Mutating a nanobody against a Micrococcales glyoxalase-like protein

The starting design is a nanobody (VHH) that meets its target, a glyoxalase-like domain-containing protein from Micrococcales, mainly through CDR2 and CDR3. Residues are numbered sequentially along each chain, not by an antibody scheme. All structures and outcomes here are computed predictions, untested by experiment.

Target sequence, possibly a single domain of the protein: MAYSFQVVIDSRDPHAQADWWAETLGWTVEPSDEDFIRRMIAEGYATEAETTTHHGVLVWASAQAICPPDQVGDRGRQRFLFQAVPEDKTVKNRVH

Starting nanobody: QVKLEESGGGLVQAGGSLRLSCAASERTDLLESLAWFRQAPGAEREFVAVIINSLLMKYYADSVKGRFTISRDNAKVTVYLQMNNLKREDTAVYFCAVTEKEYTGLRPEDFDYWGQGTQVTVSS

Co-folded model of the target and the binder:
Amino acid sequence: MAYSFQVVIDSRDPHAQADWWAETLGWTVEPSDEDFIRRMIAEGYATEAETTTHHGVLVWASAQAICPPDQVGDRGRQRFLFQAVPEDKTVKNRVH
Amino acid sequence: QVKLEESGGGLVQAGGSLRLSCAASERTDLLESLAWFRQAPGAEREFVAVIINSLLMKYYADSVKGRFTISRDNAKVTVYLQMNNLKREDTAVYFCAVTEKEYTGLRPEDFDYWGQGTQVTVSS
Repeated sequence: MAYSFQVVIDSRDPHAQADWWAETLGWTVEPSDEDFIRRMIAEGYATEAETTTHHGVLVWASAQAICPPDQVGDRGRQRFLFQAVPEDKTVKNRVH
Repeated sequence: QVKLEESGGGLVQAGGSLRLSCAASERTDLLESLAWFRQAPGAEREFVAVIINSLLMKYYADSVKGRFTISRDNAKVTVYLQMNNLKREDTAVYFCAVTEKEYTGLRPEDFDYWGQGTQVTVSS
């Protein structure tokens, strides 16, 4: 078993933060599984309002992840997960 | 091979609460989807709630939204289902189910490992 490493970052705009940090670190924005998103909507578990389009791709509005390009798809990958929060925080983001 | 064992079922009056537990033989942070399903007599197994670990997202069936809460122990191999304001239509065998596969569906066939089930009976 390999330990996964993930930092969870609260963000007002997960997709803008993911783009900026991926460029800064030389990482990649993880591919969106558009078929999964569509299945979740079609089966009634999610709504269209929980999605958006970013760079022409259907994505979840509330979350985006980045990882090293050579680790995409690896279960043990290093990873940043950016998540939208309901309100702005005045304190340091928590690591998850 | 992941082994799952549910507990916490029982007989409860309408309006009451129960907390189900599912003990997993593997760490829950190694699993992608951690779900509860239920099956009433003569019915197909239906989705109740899920945690999707890669996105830290939770989803609920419409029939249970606002009444049920799925959670997990951060340090442990346990998934919980807190069931509040129980109704007679919630009477069913409740199953814990998990998969390691990212971004599968939420149908029973998308889950690789299942518990034996625990009976929940809601009386008037």

In CDR2, Ile52 rests against target Phe36, Leu55 and Met57 against Trp60, and Leu56 against the strand residues Val8, Leu81 and Gln83. Ser54 makes a backbone hydrogen bond with target Arg79. Binder Tyr59 and Leu106 both lie on target Met40 and Tyr45, and framework Phe47 also touches Tyr45. In CDR3, Tyr103 meets target Asp33, Phe36 and Arg39, while Glu102 and Arg107 form salt bridges with target Arg77 and Glu43. Leu30 in CDR1 reaches target Met1 and Arg75.

Each design mutates the incumbent, the best design so far, and is compared with it.

Q: Is Ser54Pro harmful or helpful to the complex with the target?

A: Harmful, by prediction. Proline leans on target Arg79 but loses the backbone hydrogen bond serine makes there, and binder Leu56 comes off target Val8 and Gln83. The rigid ring may distort CDR2. The starting design remains the incumbent.

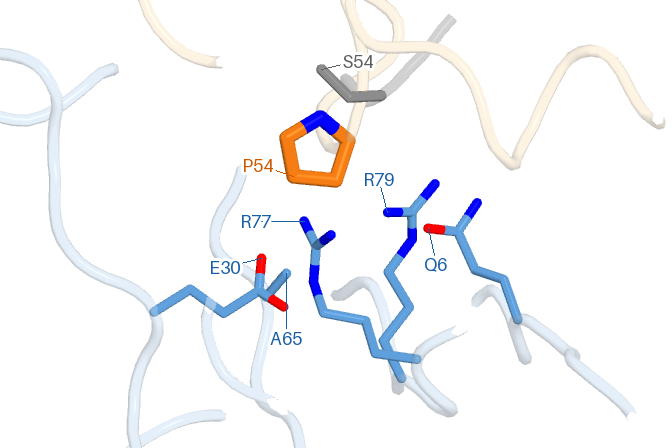
Ser54Pro near target Arg77 and Arg79, with the old side chain gray, the new one orange and target residues blue. Each close-up shows one of several predicted models, with close polar atoms joined by dashes; some don't hold up in repeat predictions, and the text doesn't count them.

Q: A quick check on Tyr59Phe: gain, loss, or wash?

A: A large predicted gain. This CDR2 ring keeps target Met40 and trades Tyr45 for Ala46 and Trp60. Only a hydroxyl is removed, so the patch probably prefers a wholly nonpolar ring. The gain comes even though binder Arg107 loses its salt bridge to target Glu43. This design becomes the incumbent.

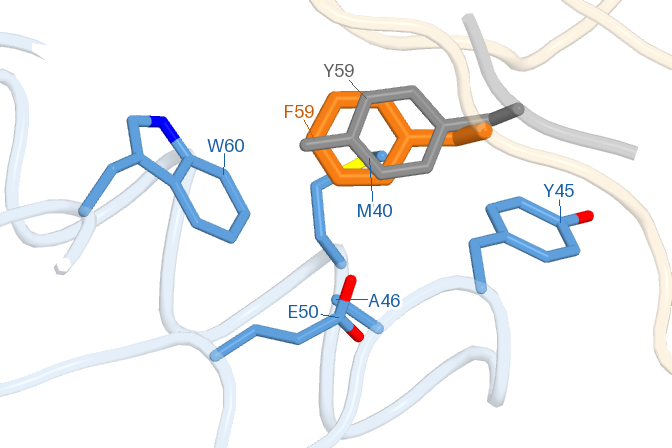
Tyr59Phe among target Met40, Tyr45, Ala46 and Trp60.

Q: Put plainly, does Ser54Thr help or harm binding?

A: It harms predicted binding. Threonine keeps the backbone hydrogen bond with target Arg79, and binder Leu55 even picks up target Trp60 and Gln83. These contacts do not explain the decline, and the mutation is dropped.

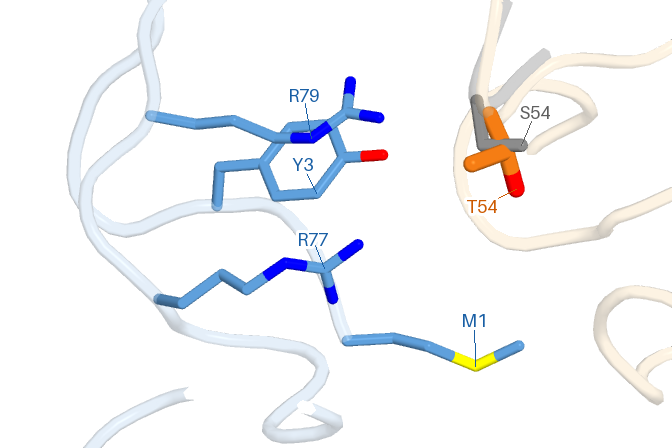
Ser54Thr near target Tyr3, Arg77 and Arg79.

Q: Is binding lost with Leu31Phe/Lys58Ser?

A: No, it is predicted to improve. Neither position 31 in CDR1 nor position 58 in CDR2 touches the target consistently, before or after, though binder Leu55 now settles on target Trp60. The effect may work through loop shape, and it cannot be assigned to either mutation alone. Both join Phe59 in the new incumbent.

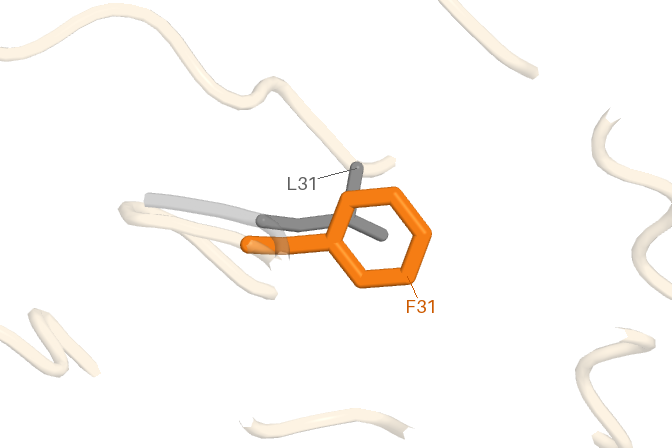
Leu31Phe, with no target residue close enough to be drawn.

Q: Is Leu30Phe/Leu55Lys harmful or helpful to the complex?

A: Harmful in the model. Phe30 keeps target Met1 and exchanges Ala2 for Arg75, with which it makes a backbone hydrogen bond. Lys55 lies on target Trp60 and Ala63 as leucine does, but brings a positive charge close to Arg79. Repulsion is a plausible cause, although the pair is not separated. Neither mutation is kept.

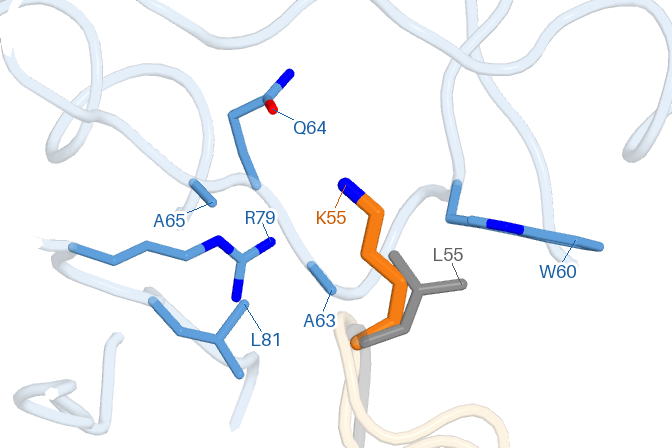
Leu55Lys beside target Trp60, Ala63 and Arg79.

Q: Ser54His/Glu102Gln: gain, loss, or wash?

A: A predicted loss. His54 retains the backbone hydrogen bond with target Arg79. Neutral Gln102 gives up the salt bridge to target Arg77 and touches Met1 instead. Framework Lys65, which in the incumbent bonds to the backbone of target Gly44 and rests on Tyr45, loses both contacts. The missing charge or the bulkier ring could be responsible, and the incumbent stands.

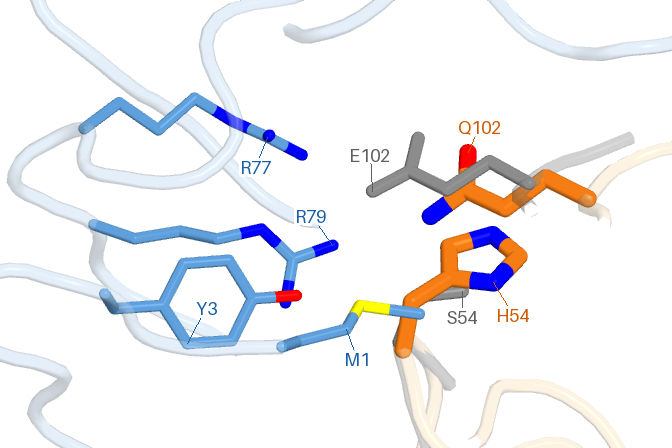
Ser54His/Glu102Gln near target Met1, Tyr3, Arg77 and Arg79.

Q: Does Ser54Asn help or harm binding?

A: It is predicted to harm it. Asparagine adds a side-chain hydrogen bond to target Arg79 alongside the backbone one, and binder Tyr103 gains a backbone bond with target Arg39. Yet binder Lys65 again leaves target Gly44 and Tyr45. A larger residue at 54 may shift the whole nanobody enough to outweigh a local bond. Serine stays.

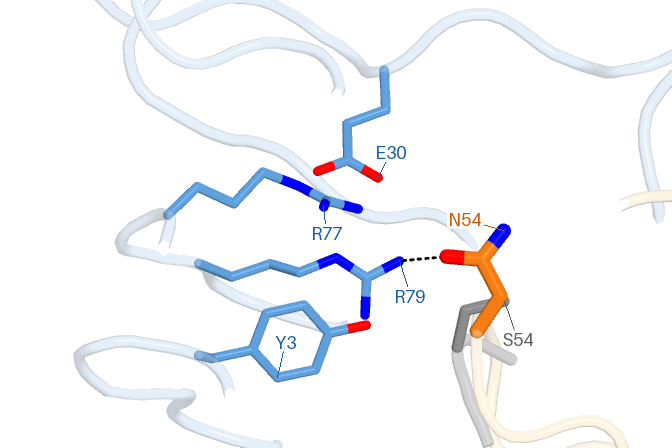
Ser54Asn near target Glu30, Arg77 and Arg79.

Q: Is binding lost with Leu55Tyr?

A: Yes, predicted binding declines. Tyrosine touches the same target residues as leucine, Trp60 and Ala63. Binder Glu32 gains target Met1, while Lys65 loses its hold on target Gly44 and Tyr45. The site may have little use for a large ring with a polar tip, and leucine is retained.

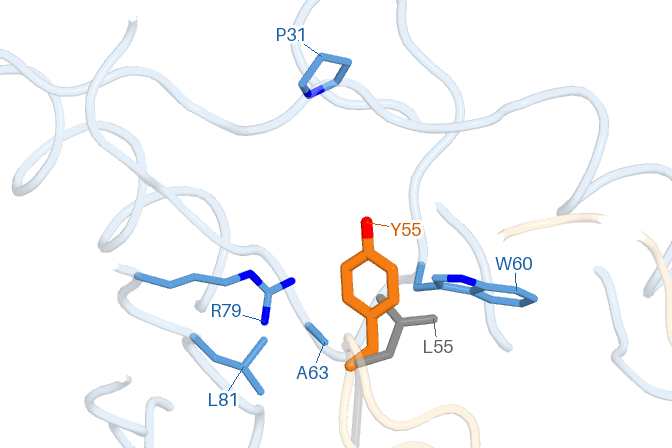
Leu55Tyr beside target Trp60, Ala63 and Leu81.

Q: Is Ser54Thr harmful or helpful now that the incumbent carries Phe31 and Ser58?

A: Strongly harmful, by prediction. The backbone hydrogen bond with target Arg79 survives, and others appear from binder Leu55 to target Gln83 and from binder Tyr103 to target Arg39. However, binder Leu56 slips off target Val8, and Lys65 off target Gly44 and Tyr45. Threonine fares poorly in both backgrounds, which suggests that even an extra methyl is hard to fit. It is dropped again.

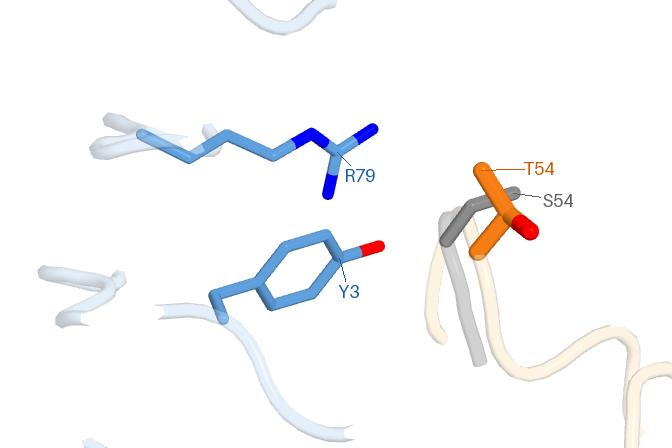
Ser54Thr near target Tyr3 and Arg79.

Q: A quick check on Leu55Val: gain, loss, or wash?

A: A wash in the model. Valine covers target Trp60 and Ala63 as leucine does, with no other contact changing. A modest aliphatic side chain seems sufficient here. The incumbent keeps Leu55.

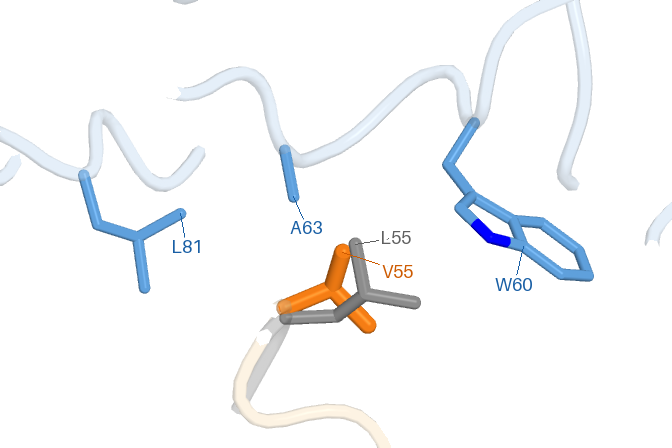
Leu55Val beside target Trp60, Ala63 and Leu81.

Q: Put plainly, does Ile52Trp/Glu100Tyr help or harm binding?

A: It harms modelled binding. Ile52 only grazes target Phe36 in the incumbent, whereas tryptophan presses on Phe36, Met40 and Trp60. In CDR3, Tyr100 replaces a salt bridge to target Arg75 with a glancing contact, and binder Lys65 loses target Gly44 and Tyr45. The indole may crowd the patch, or tyrosine may suit Arg75 poorly. Both mutations are discarded.

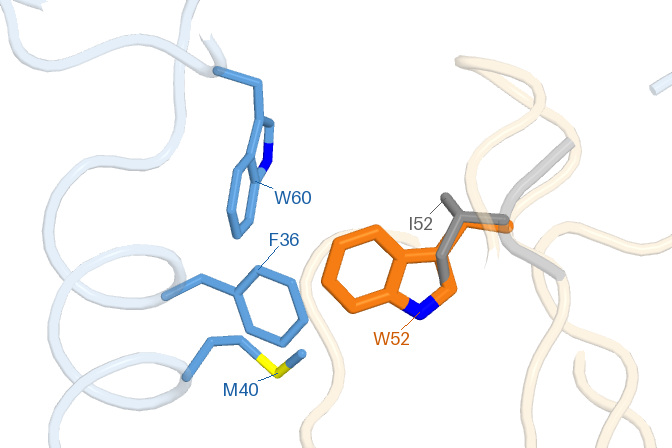
Ile52Trp among target Phe36, Met40 and Trp60.

Q: Is binding lost with Leu30Gln/Leu56Trp?

A: Yes, it is expected to weaken. Gln30 leaves target Met1 and Ala2 and makes a backbone hydrogen bond with Arg75, against which binder Glu100 now also rests. Trp56 keeps target Val8 and Leu81 and reaches His96, but loses both the packing and the backbone hydrogen bond that leucine has with Gln83. Tryptophan may be oversized for this strand surface, though the polar Gln30 could contribute. Neither is carried forward.

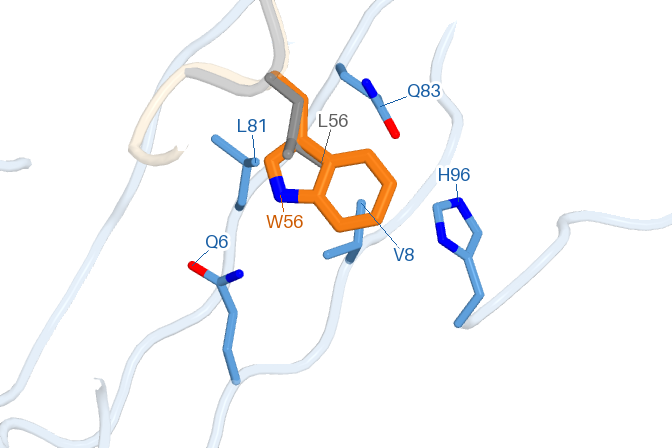
Leu56Trp against target Val8, Leu81, Gln83 and His96.

Q: Is Glu100Met harmful or helpful to the complex?

A: Neither; the prediction is roughly neutral. The salt bridge with target Arg75 disappears, but methionine lies against that arginine and makes a backbone hydrogen bond with it. These contacts appear to compensate, so a negative charge is probably not essential here. Glu100 remains.

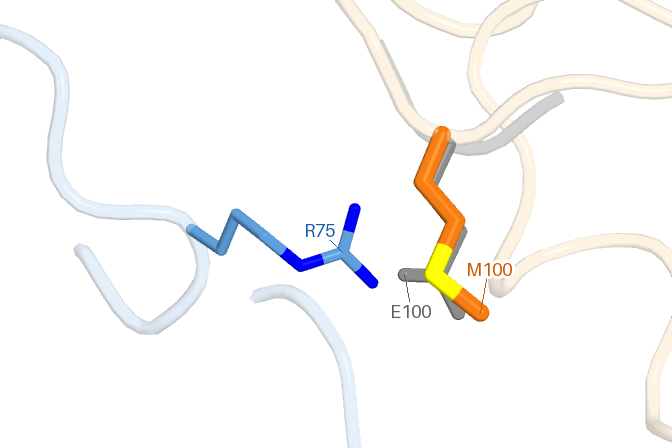
Glu100Met beside target Arg75.

Q: Ser54Asp/Glu100Arg: gain, loss, or wash?

A: A computed loss. Asp54 keeps the backbone hydrogen bond and forms salt bridges with target Arg77 and Arg79, but it also approaches the like-charged target Glu30. Arg100 loses the bridge to target Arg75 and finds no lasting partner. Binder Leu55 moves from target Trp60 toward Gln64 and Gln83, Leu56 leaves target Val8, and Lys65 leaves target Tyr45. The new bridges apparently cannot offset these changes, whichever mutation causes them. The incumbent holds.

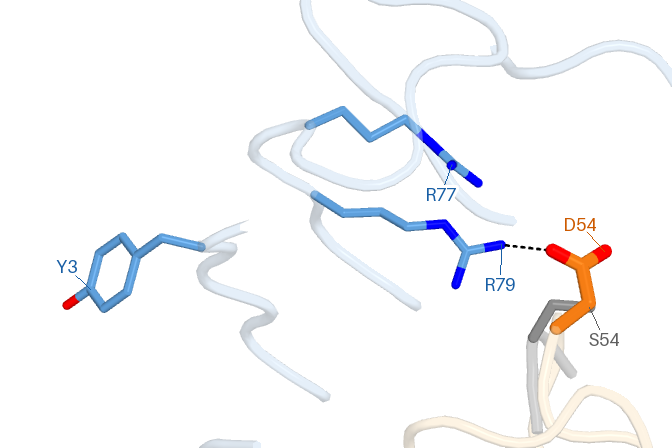
Ser54Asp near target Tyr3, Arg77 and Arg79.

Q: Does Leu30Met help or harm binding?

A: Neither, really, according to the model. Leucine sits on target Met1 and Ala2, while methionine only brushes Met1 and Arg75. Since the looser contact makes little difference, packing at this CDR1 position probably contributes little. Leu30 stays.

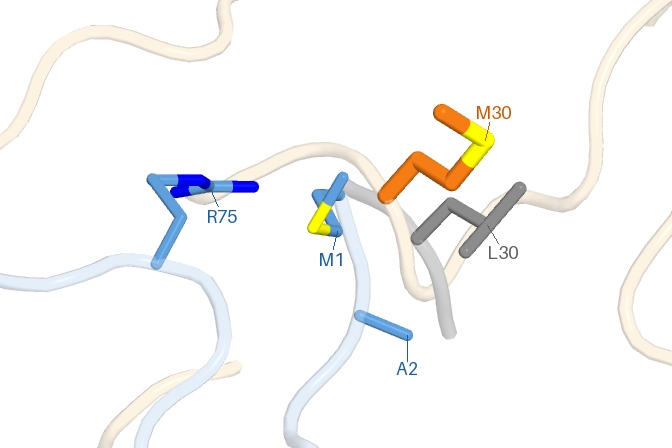
Leu30Met near target Met1, Ala2 and Arg75.

Q: Is binding lost with Ser54Leu/Leu55Arg?

A: Yes, predicted binding falls sharply. Leu54 preserves the backbone hydrogen bond with target Arg79. Arg55 keeps target Ala63 and gains a salt bridge to target Glu30 and a backbone bond with Gln83, but it leaves Trp60 and puts positive charge near Arg79. Binder Lys65 also loses target Tyr45. Bulk at 54 and charge at 55 are both plausible causes, and neither mutation is kept.

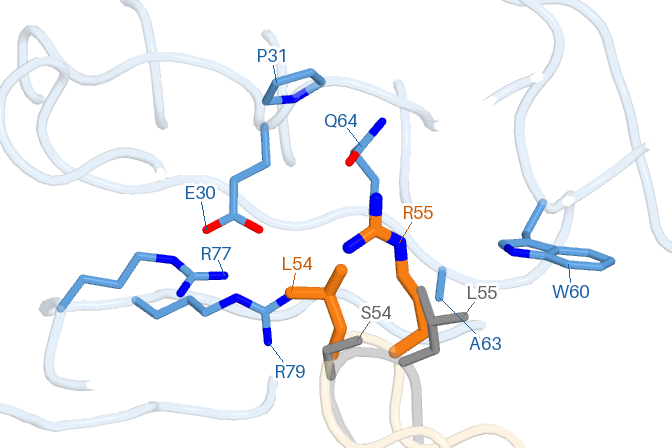
Ser54Leu/Leu55Arg near target Glu30, Trp60, Ala63 and Arg79.

Q: Is Tyr103Leu harmful or helpful to the complex?

A: Helpful, by prediction. In the incumbent, this CDR3 tyrosine rests on target Asp33, whereas leucine lies on the helix residue Phe36. A nonpolar side chain against an aromatic ring is probably a better match than a ring against a carboxylate. Leu103 enters the new incumbent.

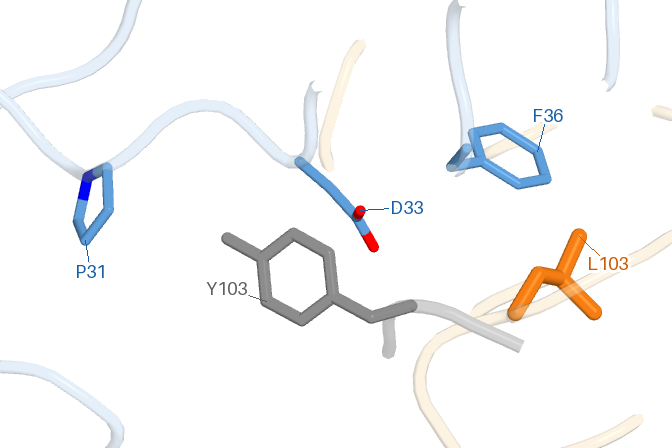
Tyr103Leu beside target Pro31, Asp33 and Phe36.

Q: A quick check on Phe59Tyr/Leu103Tyr: gain, loss, or wash?

A: A large predicted loss. Tyr59 keeps target Met40 and Ala46 but trades Trp60 for Tyr45. Tyr103 touches target Asp33 as well as Phe36 and makes a backbone hydrogen bond with Arg39. Binder Leu55 gains a backbone bond with target Gln83, while Lys65 and Thr104 lose their bonds with target Gly44 and Arg39, respectively. Restoring both tyrosines undoes two mutations that each helped alone, supporting a preference for nonpolar side chains at these sites. The incumbent is unchanged.

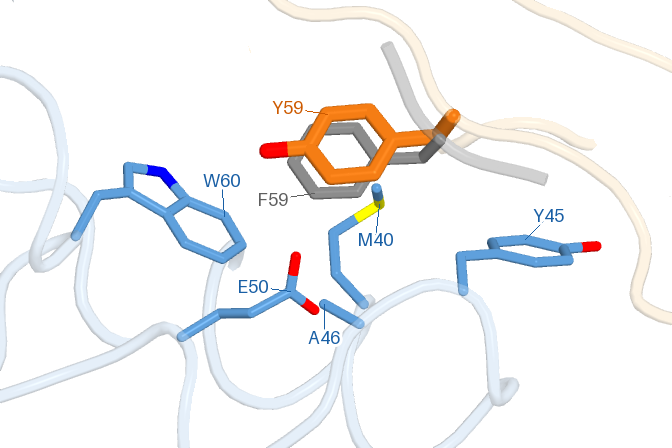
Phe59Tyr among target Met40, Tyr45, Ala46 and Trp60.

The best design overall carries Leu31Phe/Lys58Ser/Tyr59Phe/Tyr103Leu. It is predicted to bind far better than the starting design, and its interface is modelled with confidence.

Final nanobody: QVKLEESGGGLVQAGGSLRLSCAASERTDLFESLAWFRQAPGAEREFVAVIINSLLMSFYADSVKGRFTISRDNAKVTVYLQMNNLKREDTAVYFCAVTEKELTGLRPEDFDYWGQGTQVTVSS

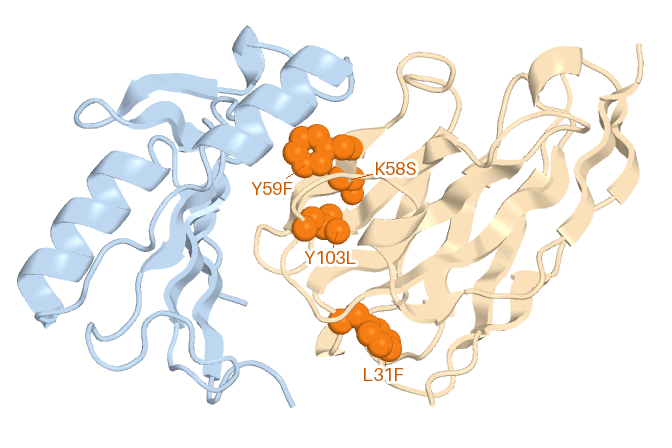
The whole final complex, with the target pale blue, the binder pale orange and the side chains that differ from the start as orange spheres.

For this target, the predictions favor nonpolar coverage of the patch formed by Phe36, Met40, Tyr45, Ala46 and Trp60. On the binder, that means phenylalanine rather than tyrosine at 59 and leucine rather than tyrosine at 103, supported by Phe47, Ile52, Met57 and Leu106. Binder Leu56 covers target Val8, Leu81 and Gln83, and position 55 accepts leucine or valine. Phe31 and Ser58 are favored as a pair, without steady contacts of their own.

Among the polar contacts, the predictions favor a small serine at binder position 54, with its backbone hydrogen bond to target Arg79; every design that replaces it fares worse. Binder Lys65 and Thr104 add hydrogen bonds with target Gly44 and Arg39. Near target Arg75 there is some freedom, since binder position 100 accepts glutamate or methionine and position 30 accepts leucine or methionine.

The predictions argue against anything larger than serine at 54 and against tyrosine at 55. On the weaker evidence of paired mutations, they also disfavor positive charge at 55 or 100, tryptophan at 52 or 56, and removing the charge of Glu102. An added hydrogen bond or salt bridge is no guarantee of better predicted binding, particularly when contacts elsewhere loosen.